Biochemist: The target is a tautomerase cis-CaaD-like domain-containing protein from Agaricales, possibly just one domain of it: MPFHRIYCSSKLYTSEEKQAMAKAILECYKRVPAFYVVVSFIDIEKDNFFVGGEIRDRFLRITVDHLARIMSSDEEKREWMEKYEKCIEPWTKDKGIDWEVTISNQDPVFWNQNGYQPPPMGSEPFEIWKKNNKPSPYKL

The starting binder is a nanobody, numbered sequentially along its chain: QVQLVETGGGLVQPGGSLRLSCTASGFTFSENMMTWYRQAPGKQRELVAVILTDESVINYTDSVRGRFTISRDNTKNMVYLQMNSLKPEDTAVYYCNVQSSNSWGQGTQVTVSS

Structure prediction before any mutation:
Amino acid sequence: MPFHRIYCSSKLYTSEEKQAMAKAILECYKRVPAFYVVVSFIDIEKDNFFVGGEIRDRFLRITVDHLARIMSSDEEKREWMEKYEKCIEPWTKDKGIDWEVTISNQDPVFWNQNGYQPPPMGSEPFEIWKKNNKPSPYKL
Amino acid sequence: QVQLVETGGGLVQPGGSLRLSCTASGFTFSENMMTWYRQAPGKQRELVAVILTDESVINYTDSVRGRFTISRDNTKNMVYLQMNSLKPEDTAVYYCNVQSSNSWGQGTQVTVSS
Repeated sequence: MPFHRIYCSSKLYTSEEKQAMAKAILECYKRVPAFYVVVSFIDIEKDNFFVGGEIRDRFLRITVDHLARIMSSDEEKREWMEKYEKCIEPWTKDKGIDWEVTISNQDPVFWNQNGYQPPPMGSEPFEIWKKNNKPSPYKL
Repeated sequence: QVQLVETGGGLVQPGGSLRLSCTASGFTFSENMMTWYRQAPGKQRELVAVILTDESVINYTDSVRGRFTISRDNTKNMVYLQMNSLKPEDTAVYYCNVQSSNSWGQGTQVTVSS
């Protein structure tokens, strides 16, 4: 459900740092099954990453798709952004880089996991998926 | 409220070792990642190490990798920093922190000099 595309300069992070960052992001999303949290690192070759028309080799661009919980109020969105930024701070602010994060709400009706429409948050099938950390058949 | 108490600092010779401890309260310790930061005089606070709730998942700043070890004990609500092969550049006040909080303890002074 939270799908992260993390565009980074190809040498910004080691494989170990990427793994640690992906786990930190997972810990930020405790309300959903762990398998909902997908993180993809997309390495950008040197001299192919531009900000303001200039090459940037210490920049991180994060886009996130949210599906299972749609935040609707501005206050809720700002509170989430502050929480999210604290979760990634060791890999962003503390690494001394510039970064940009955007989060988009996506339509959960256009969403499948292994061919199943994910059950509503708080439903019995949702709790089963969360406990077992895998999609499974269910009836509403 | 969040409270963090750092101990274990001191004066040590280059090449020596120290073990820092942090006692944490006011939050669910086992559900939060923990960090060590340090601040030398006239410098900004910088990251040293982070340990996630999955305590096998750890990250270090480059200057301490291979010399420092972070660990945690969720039964005692403590986080530790074992510092080996200490260098004068490691001289700083050391702070533990929980990333969900803007609260800081007093820190513990580490001084590495001959």

How does it sit?

Structural biologist: Against a mostly helical surface. In the binder's CDR2, Leu52 and Val57 cover the target's Ala20, Lys23 and Ala24 between them, Thr53 hydrogen-bonds to Glu27, and Asp54 forms a salt bridge with Lys23. The binder's Met33, Leu47 and Val50 lie on the target's Cys87, Pro90 and Trp91 patch, while its framework Tyr37 hydrogen-bonds to Asp94. From CDR3, Gln99 and Asn102 hydrogen-bond to the target's Glu89 and Lys86. Every structure and binding effect here is computed, not measured.

Biochemist: With that design as the current lead, would V57I/Q99R be a gain or a loss for binding?

Structural biologist: A predicted loss. Ile57 covers the target's Ala20 and Lys23 as valine did. Arg99 gives up the hydrogen bond to Glu89 and lies against Lys86 and Cys87, perhaps putting like charges too close. The binder's Asp54 also loses its backbone hydrogen bond to Glu27.

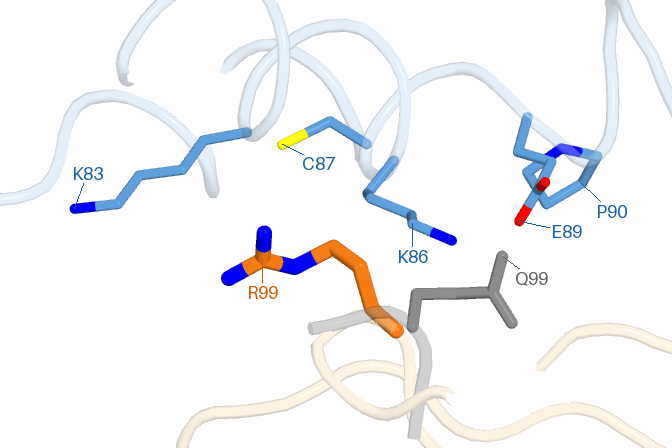
Q99R near the target's Lys86, Cys87 and Glu89, with the old side chain gray, the new one orange and target residues blue. These views use one predicted model apiece and draw its polar contacts as dashes; some don't hold up in repeat predictions, and the text doesn't count them.

Biochemist: Suppose I say D54E/Q99L would impair recognition of the target. True?

Structural biologist: True, according to the prediction. The longer Glu54 keeps the salt bridge to the target's Lys23 but loses the backbone bond to Glu27. Leu99 rests on Pro90, with no polar group to offer Glu89. A new salt bridge from the binder's Arg65 to Glu17 apparently doesn't compensate.

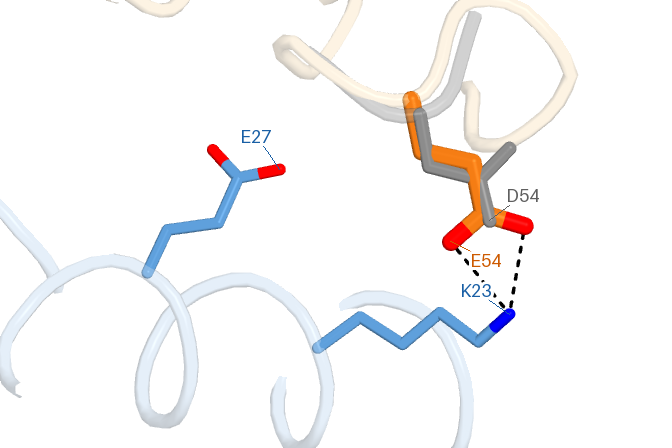
D54E beside the target's Lys23 and Glu27.

Biochemist: Does the N32R/T53I mutant bind more tightly than the current lead?

Structural biologist: No, predicted binding is far weaker, with no reliable placement on the target. Asn32, in CDR1, had no steady contact, but Thr53 held the target's Glu27 through both backbone and side chain. Isoleucine keeps the branched shape without the hydroxyl, a possible cost.

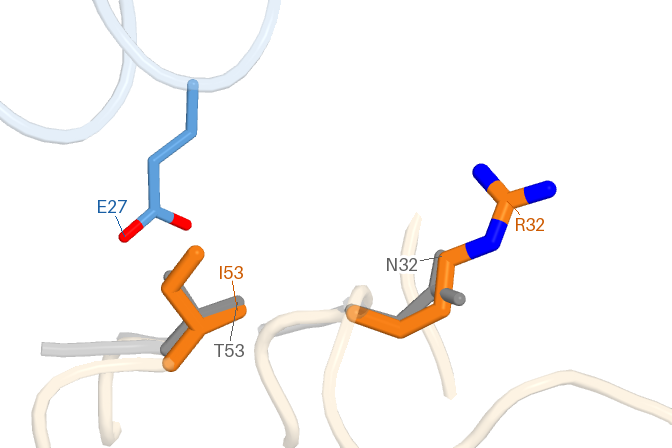
T53I/N32R overlaid on the current lead's pose, with the target's Glu27.

Biochemist: Which way does binding move with Q99A/N102S?

Structural biologist: Sharply downward in the prediction, and the pose becomes uncertain. These CDR3 amides hydrogen-bonded to the target's Glu89 and Lys86. Alanine has no side chain capable of that, and serine may be too short.

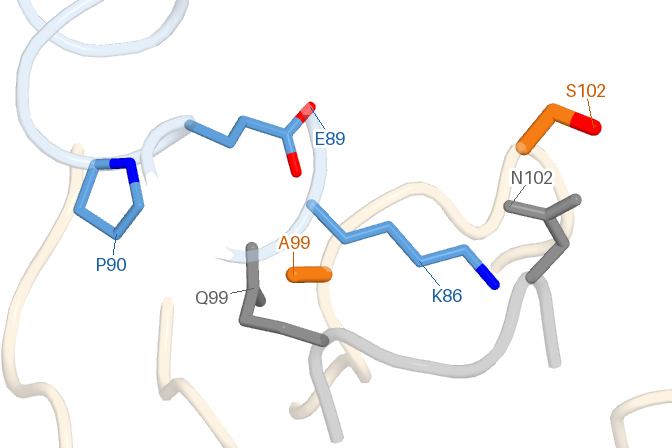
Q99A/N102S by the target's Lys86, Glu89 and Pro90.

Biochemist: Tell me whether T53S/Q99S raises binding.

Structural biologist: It doesn't; computed binding falls steeply, and no dependable complex emerges. Ser53 retains a hydroxyl but lacks threonine's methyl, which may help it fit against the target's Glu27. Ser99 has less reach toward Glu89 than glutamine. Either mutation could be responsible.

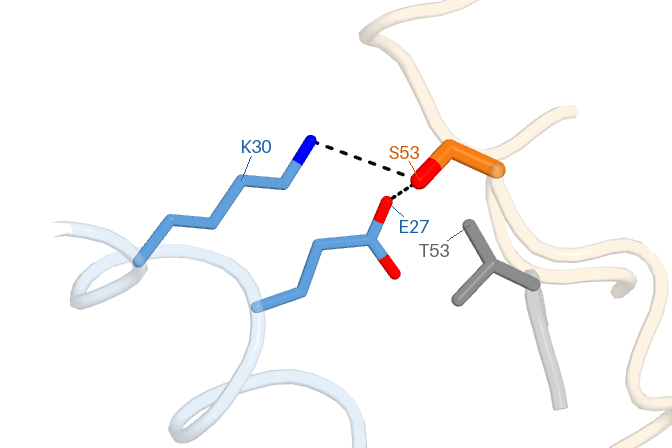
T53S with the target's Glu27 and Lys30.

Biochemist: Is L52F/D54S an upgrade over the current lead?

Structural biologist: No, it's predicted to be a big downgrade, without a trustworthy pose. Leu52 fitted against the target's Lys23, Ala24 and Glu27, where a rigid ring may be hard to accommodate. Ser54 also removes the charge that paired with Lys23.

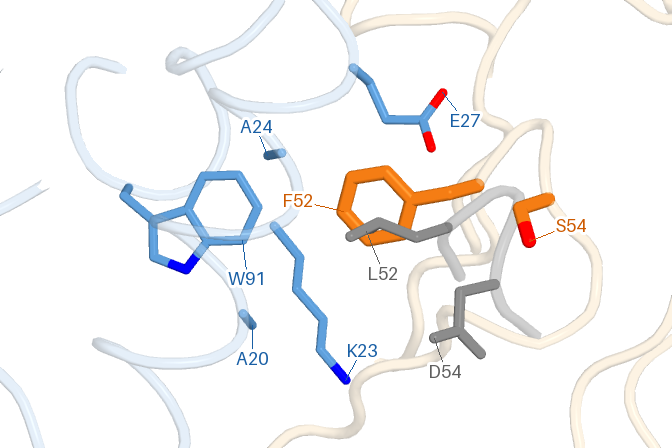
L52F/D54S facing the target's Lys23, Ala24 and Glu27.

Biochemist: Would V50S/D54S be a gain or a loss?

Structural biologist: A heavy predicted loss, with the docking left unresolved. Val50 gave the target's Trp91 a nonpolar neighbor, which serine replaces poorly, and the salt bridge to Lys23 is again impossible. Both mutants carrying Ser54 fare badly, though each has another mutation too.

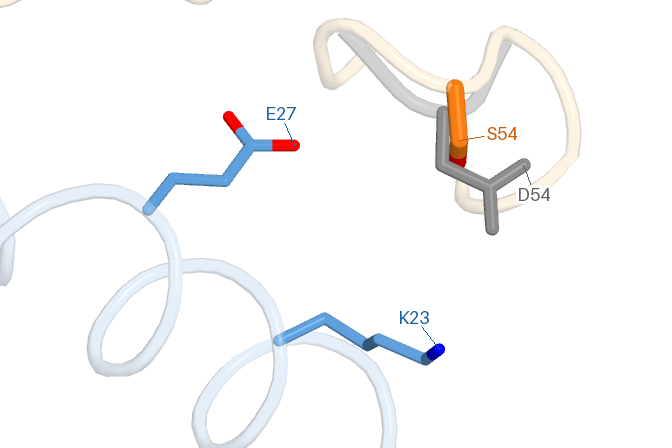
D54S superimposed on the current lead's pose, near the target's Lys23 and Glu27.

Biochemist: True or false: N59D/S100D would impair recognition.

Structural biologist: True, severely so in the model, which can't place the binder with confidence. Asn59, in CDR2, only grazed the target's Glu17 and Trp91, and Ser100, in CDR3, had no steady partner. The old contacts explain little, though Asp59 might be repelled by Glu17.

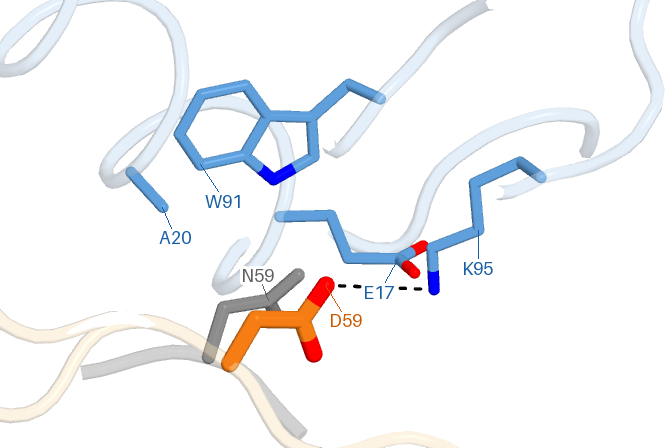
N59D among the target's Glu17, Ala20, Trp91 and Lys95.

Biochemist: Does N32S/L52Y bind the target more tightly than the current lead?

Structural biologist: No, binding is expected to be much weaker, and the orientation is uncertain. Asn32 had no regular contact to lose. Tyr52, like phenylalanine earlier, puts a ring where leucine lay along the target's Lys23 and Ala24, so I suspect poor fit.

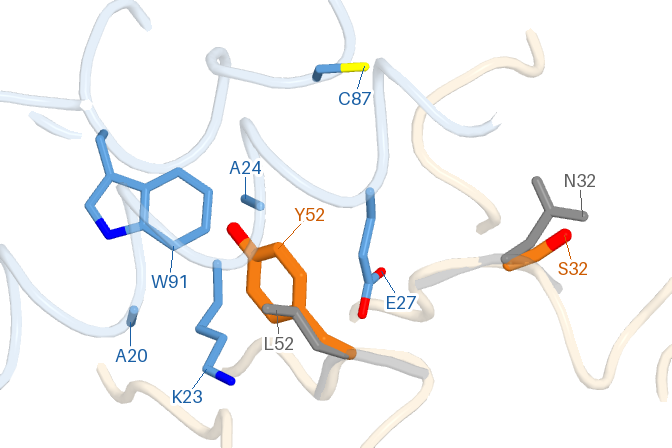
L52Y/N32S laid over the current lead's pose, with the target's Lys23, Ala24 and Glu27.

Biochemist: For T53H/S101W, what is the direction of any change?

Structural biologist: Far downward, as computed, with no convincing arrangement of the complex. Histidine can hydrogen-bond, but its ring may not reproduce threonine's compact fit to the target's Glu27. Ser101 had no steady contact, so the effect of a bulky tryptophan there in CDR3 is unclear.

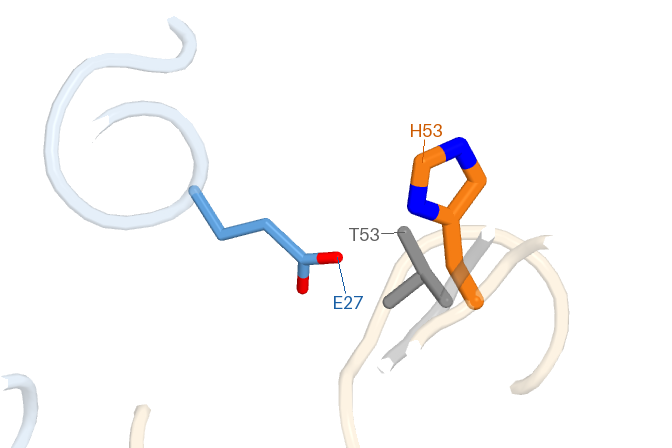
T53H next to the target's Glu27.

Biochemist: Does T53A/N102F raise binding?

Structural biologist: It doesn't; it greatly lowers predicted binding and leaves the pose in doubt. Ala53 lacks the hydroxyl for the target's Glu27, and Phe102 lacks the amide that met Lys86. Both changes strip hydrogen-bonding groups from beside charged residues.

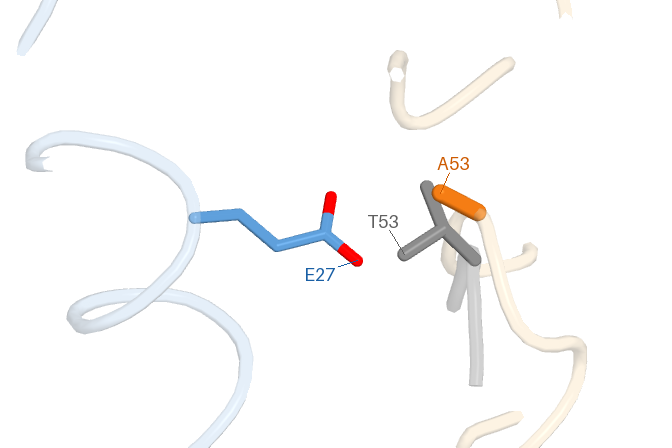
T53A opposite the target's Glu27.

Biochemist: Is I58H/S100I an upgrade?

Structural biologist: Yes, a predicted upgrade, so it becomes the current lead. His58, in CDR2, only brushes the target's Ala20, as isoleucine did, and Ile100 has no more of a steady contact than serine had. The binder's Arg65 gains a salt bridge to Glu17, but that also appeared with D54E/Q99L, which lost ground. The contacts don't really explain this result.

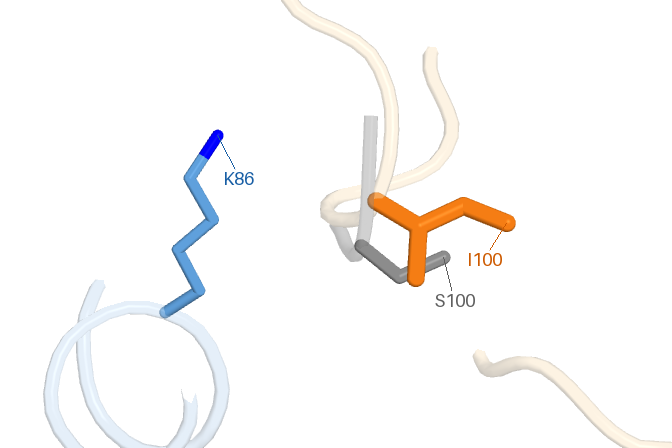
S100I with the target's Lys86.

Biochemist: On that background, would N32Y/M33Y be a gain or a loss?

Structural biologist: A predicted gain, and both CDR1 mutations join the current lead. Tyr32 rests against the target's Lys30, where asparagine had no steady partner. Met33 lay on Cys87 and Pro90; Tyr33 spans Ala24, Pro90 and Trp91, with hydrogen bonds to Glu27 and the Cys87 backbone. A large ring with a polar tip seems suited to this mixed surface, although the two tyrosines' contributions can't be separated.

Nearby, the binder's Asn59 gains a hydrogen bond to Trp91, Leu52 trades its Glu27 contact for Ala20, and Asp62 is no longer close to the like-charged Glu17. Asp54 loses its backbone bond to Glu27, so that bond appears dispensable here.

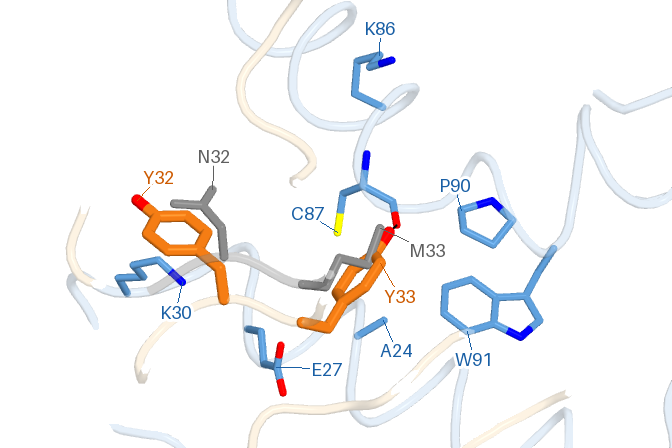
M33Y/N32Y amid the target's Ala24, Glu27, Lys30, Cys87, Pro90 and Trp91.

Biochemist: Say I claim L52I/V57Y would impair recognition. True?

Structural biologist: True; the predicted impairment is large, and no credible pose remains. Leu52 and Val57 both sat on the target's Ala20 and Lys23. Isoleucine branches closer to the backbone than leucine, and tyrosine is much bulkier than valine, so either could spoil a close fit to the helix.

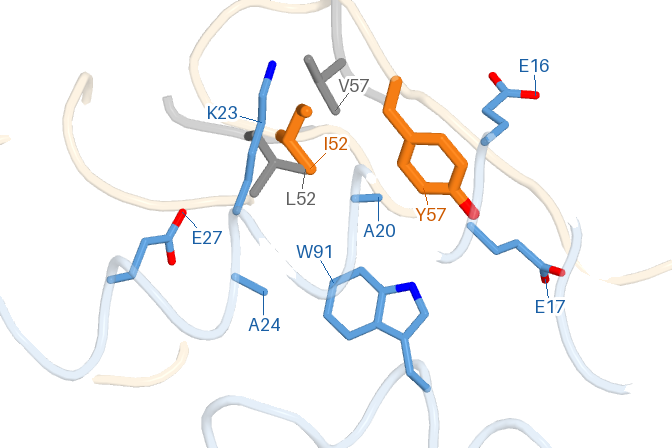
L52I/V57Y along the target's Ala20, Lys23 and Ala24.

Biochemist: Does Y33L/V57T bind more tightly than the current lead?

Structural biologist: No, modelled binding is far weaker. Leu33 only skims the target's Ala24, Glu27 and Cys87, losing tyrosine's hydrogen bonds and its hold on Pro90 and Trp91. The binder's Tyr32 contact with Lys30 and Asn59 bond to Trp91 go too. Thr57 keeps valine's contacts and adds a hydrogen bond to Lys23, so position 33 looks the likelier cause.

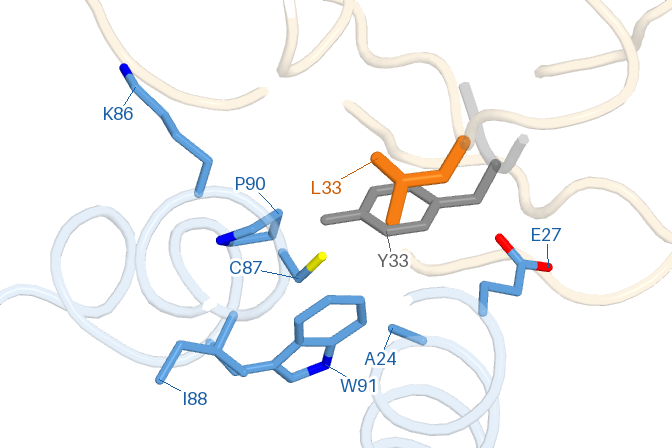
Y33L with the target's Ala24, Glu27, Cys87, Pro90 and Trp91.

Biochemist: Which direction does binding take with Y33M/T53K?

Structural biologist: Steeply downward in the calculation, with no settled binding mode. Restoring methionine removes the ring and hydroxyl that engaged the target's Pro90, Trp91 and Cys87. Lys53 could in principle pair with Glu27, but a long, flexible chain may be a poor substitute for threonine's short-range hold.

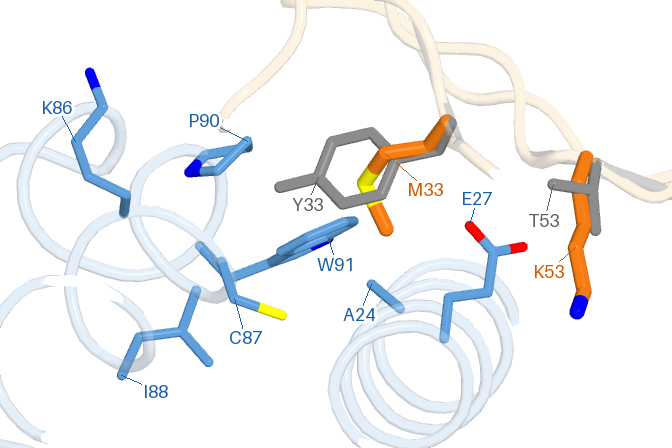
Y33M/T53K placed on the current lead's pose, near the target's Glu27, Cys87, Pro90 and Trp91.

Biochemist: Is T35N/L52Y an upgrade over the current lead?

Structural biologist: No, a major predicted downgrade, and the binder's position is unreliable. Thr35, in CDR1, made only glancing contact with the target's Pro90. Tyr52 replaces the leucine lying over Ala20, Lys23 and Ala24, and may again fit badly, though Asn35 could contribute.

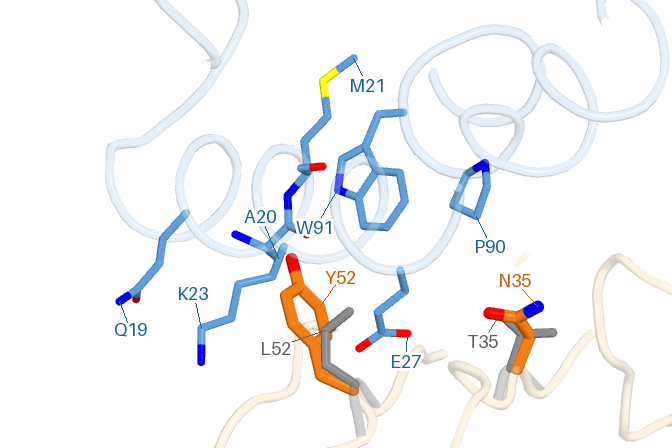
L52Y/T35N mapped onto the current lead's pose, with the target's Ala20, Lys23 and Pro90.

Biochemist: Which design comes out best overall?

Structural biologist: The one carrying N32Y/M33Y/I58H/S100I, which has a confidently modelled interface and is predicted to bind better than the start: QVQLVETGGGLVQPGGSLRLSCTASGFTFSEYYMTWYRQAPGKQRELVAVILTDESVHNYTDSVRGRFTISRDNTKNMVYLQMNSLKPEDTAVYYCNVQISNSWGQGTQVTVSS

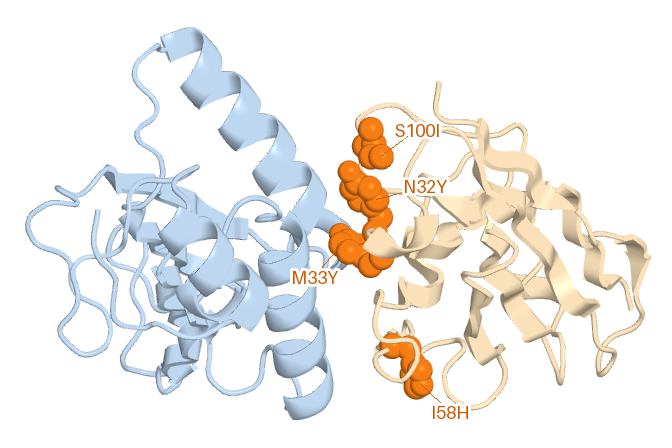
The whole final complex, with the target pale blue, the binder pale orange and side chains that differ from the start as orange spheres.

Biochemist: So what does this target want from a binder?

Structural biologist: The predictions favor tyrosine at binder position 33, reaching from the target's Ala24 and Glu27 to Cys87, Pro90 and Trp91, alongside Tyr32 against Lys30. In CDR2 they favor aliphatic Val50 on Pro90 and Trp91, Leu52 and Val57 on the Ala20 and Lys23 surface, Thr53 hydrogen-bonded to Glu27, acidic Asp54 against Lys23, and neutral Asn59 by Glu17 and Trp91.

Glutamine is favored at 99, although in the final model it rests on Lys86 instead of bonding to Glu89. Framework Tyr37 and Leu47 engage Asp94, and the Glu31 backbone bonds to Lys30, but those positions were never varied. His58 and Ile100 stay without a clear structural explanation.

The predictions argue against rings at 52, replacing Thr53 or Gln99, shrinking Tyr33, removing the charge at 54, and adding acids at 59 and 100 together. Every mutation came paired with another, so each single-position preference remains an inference.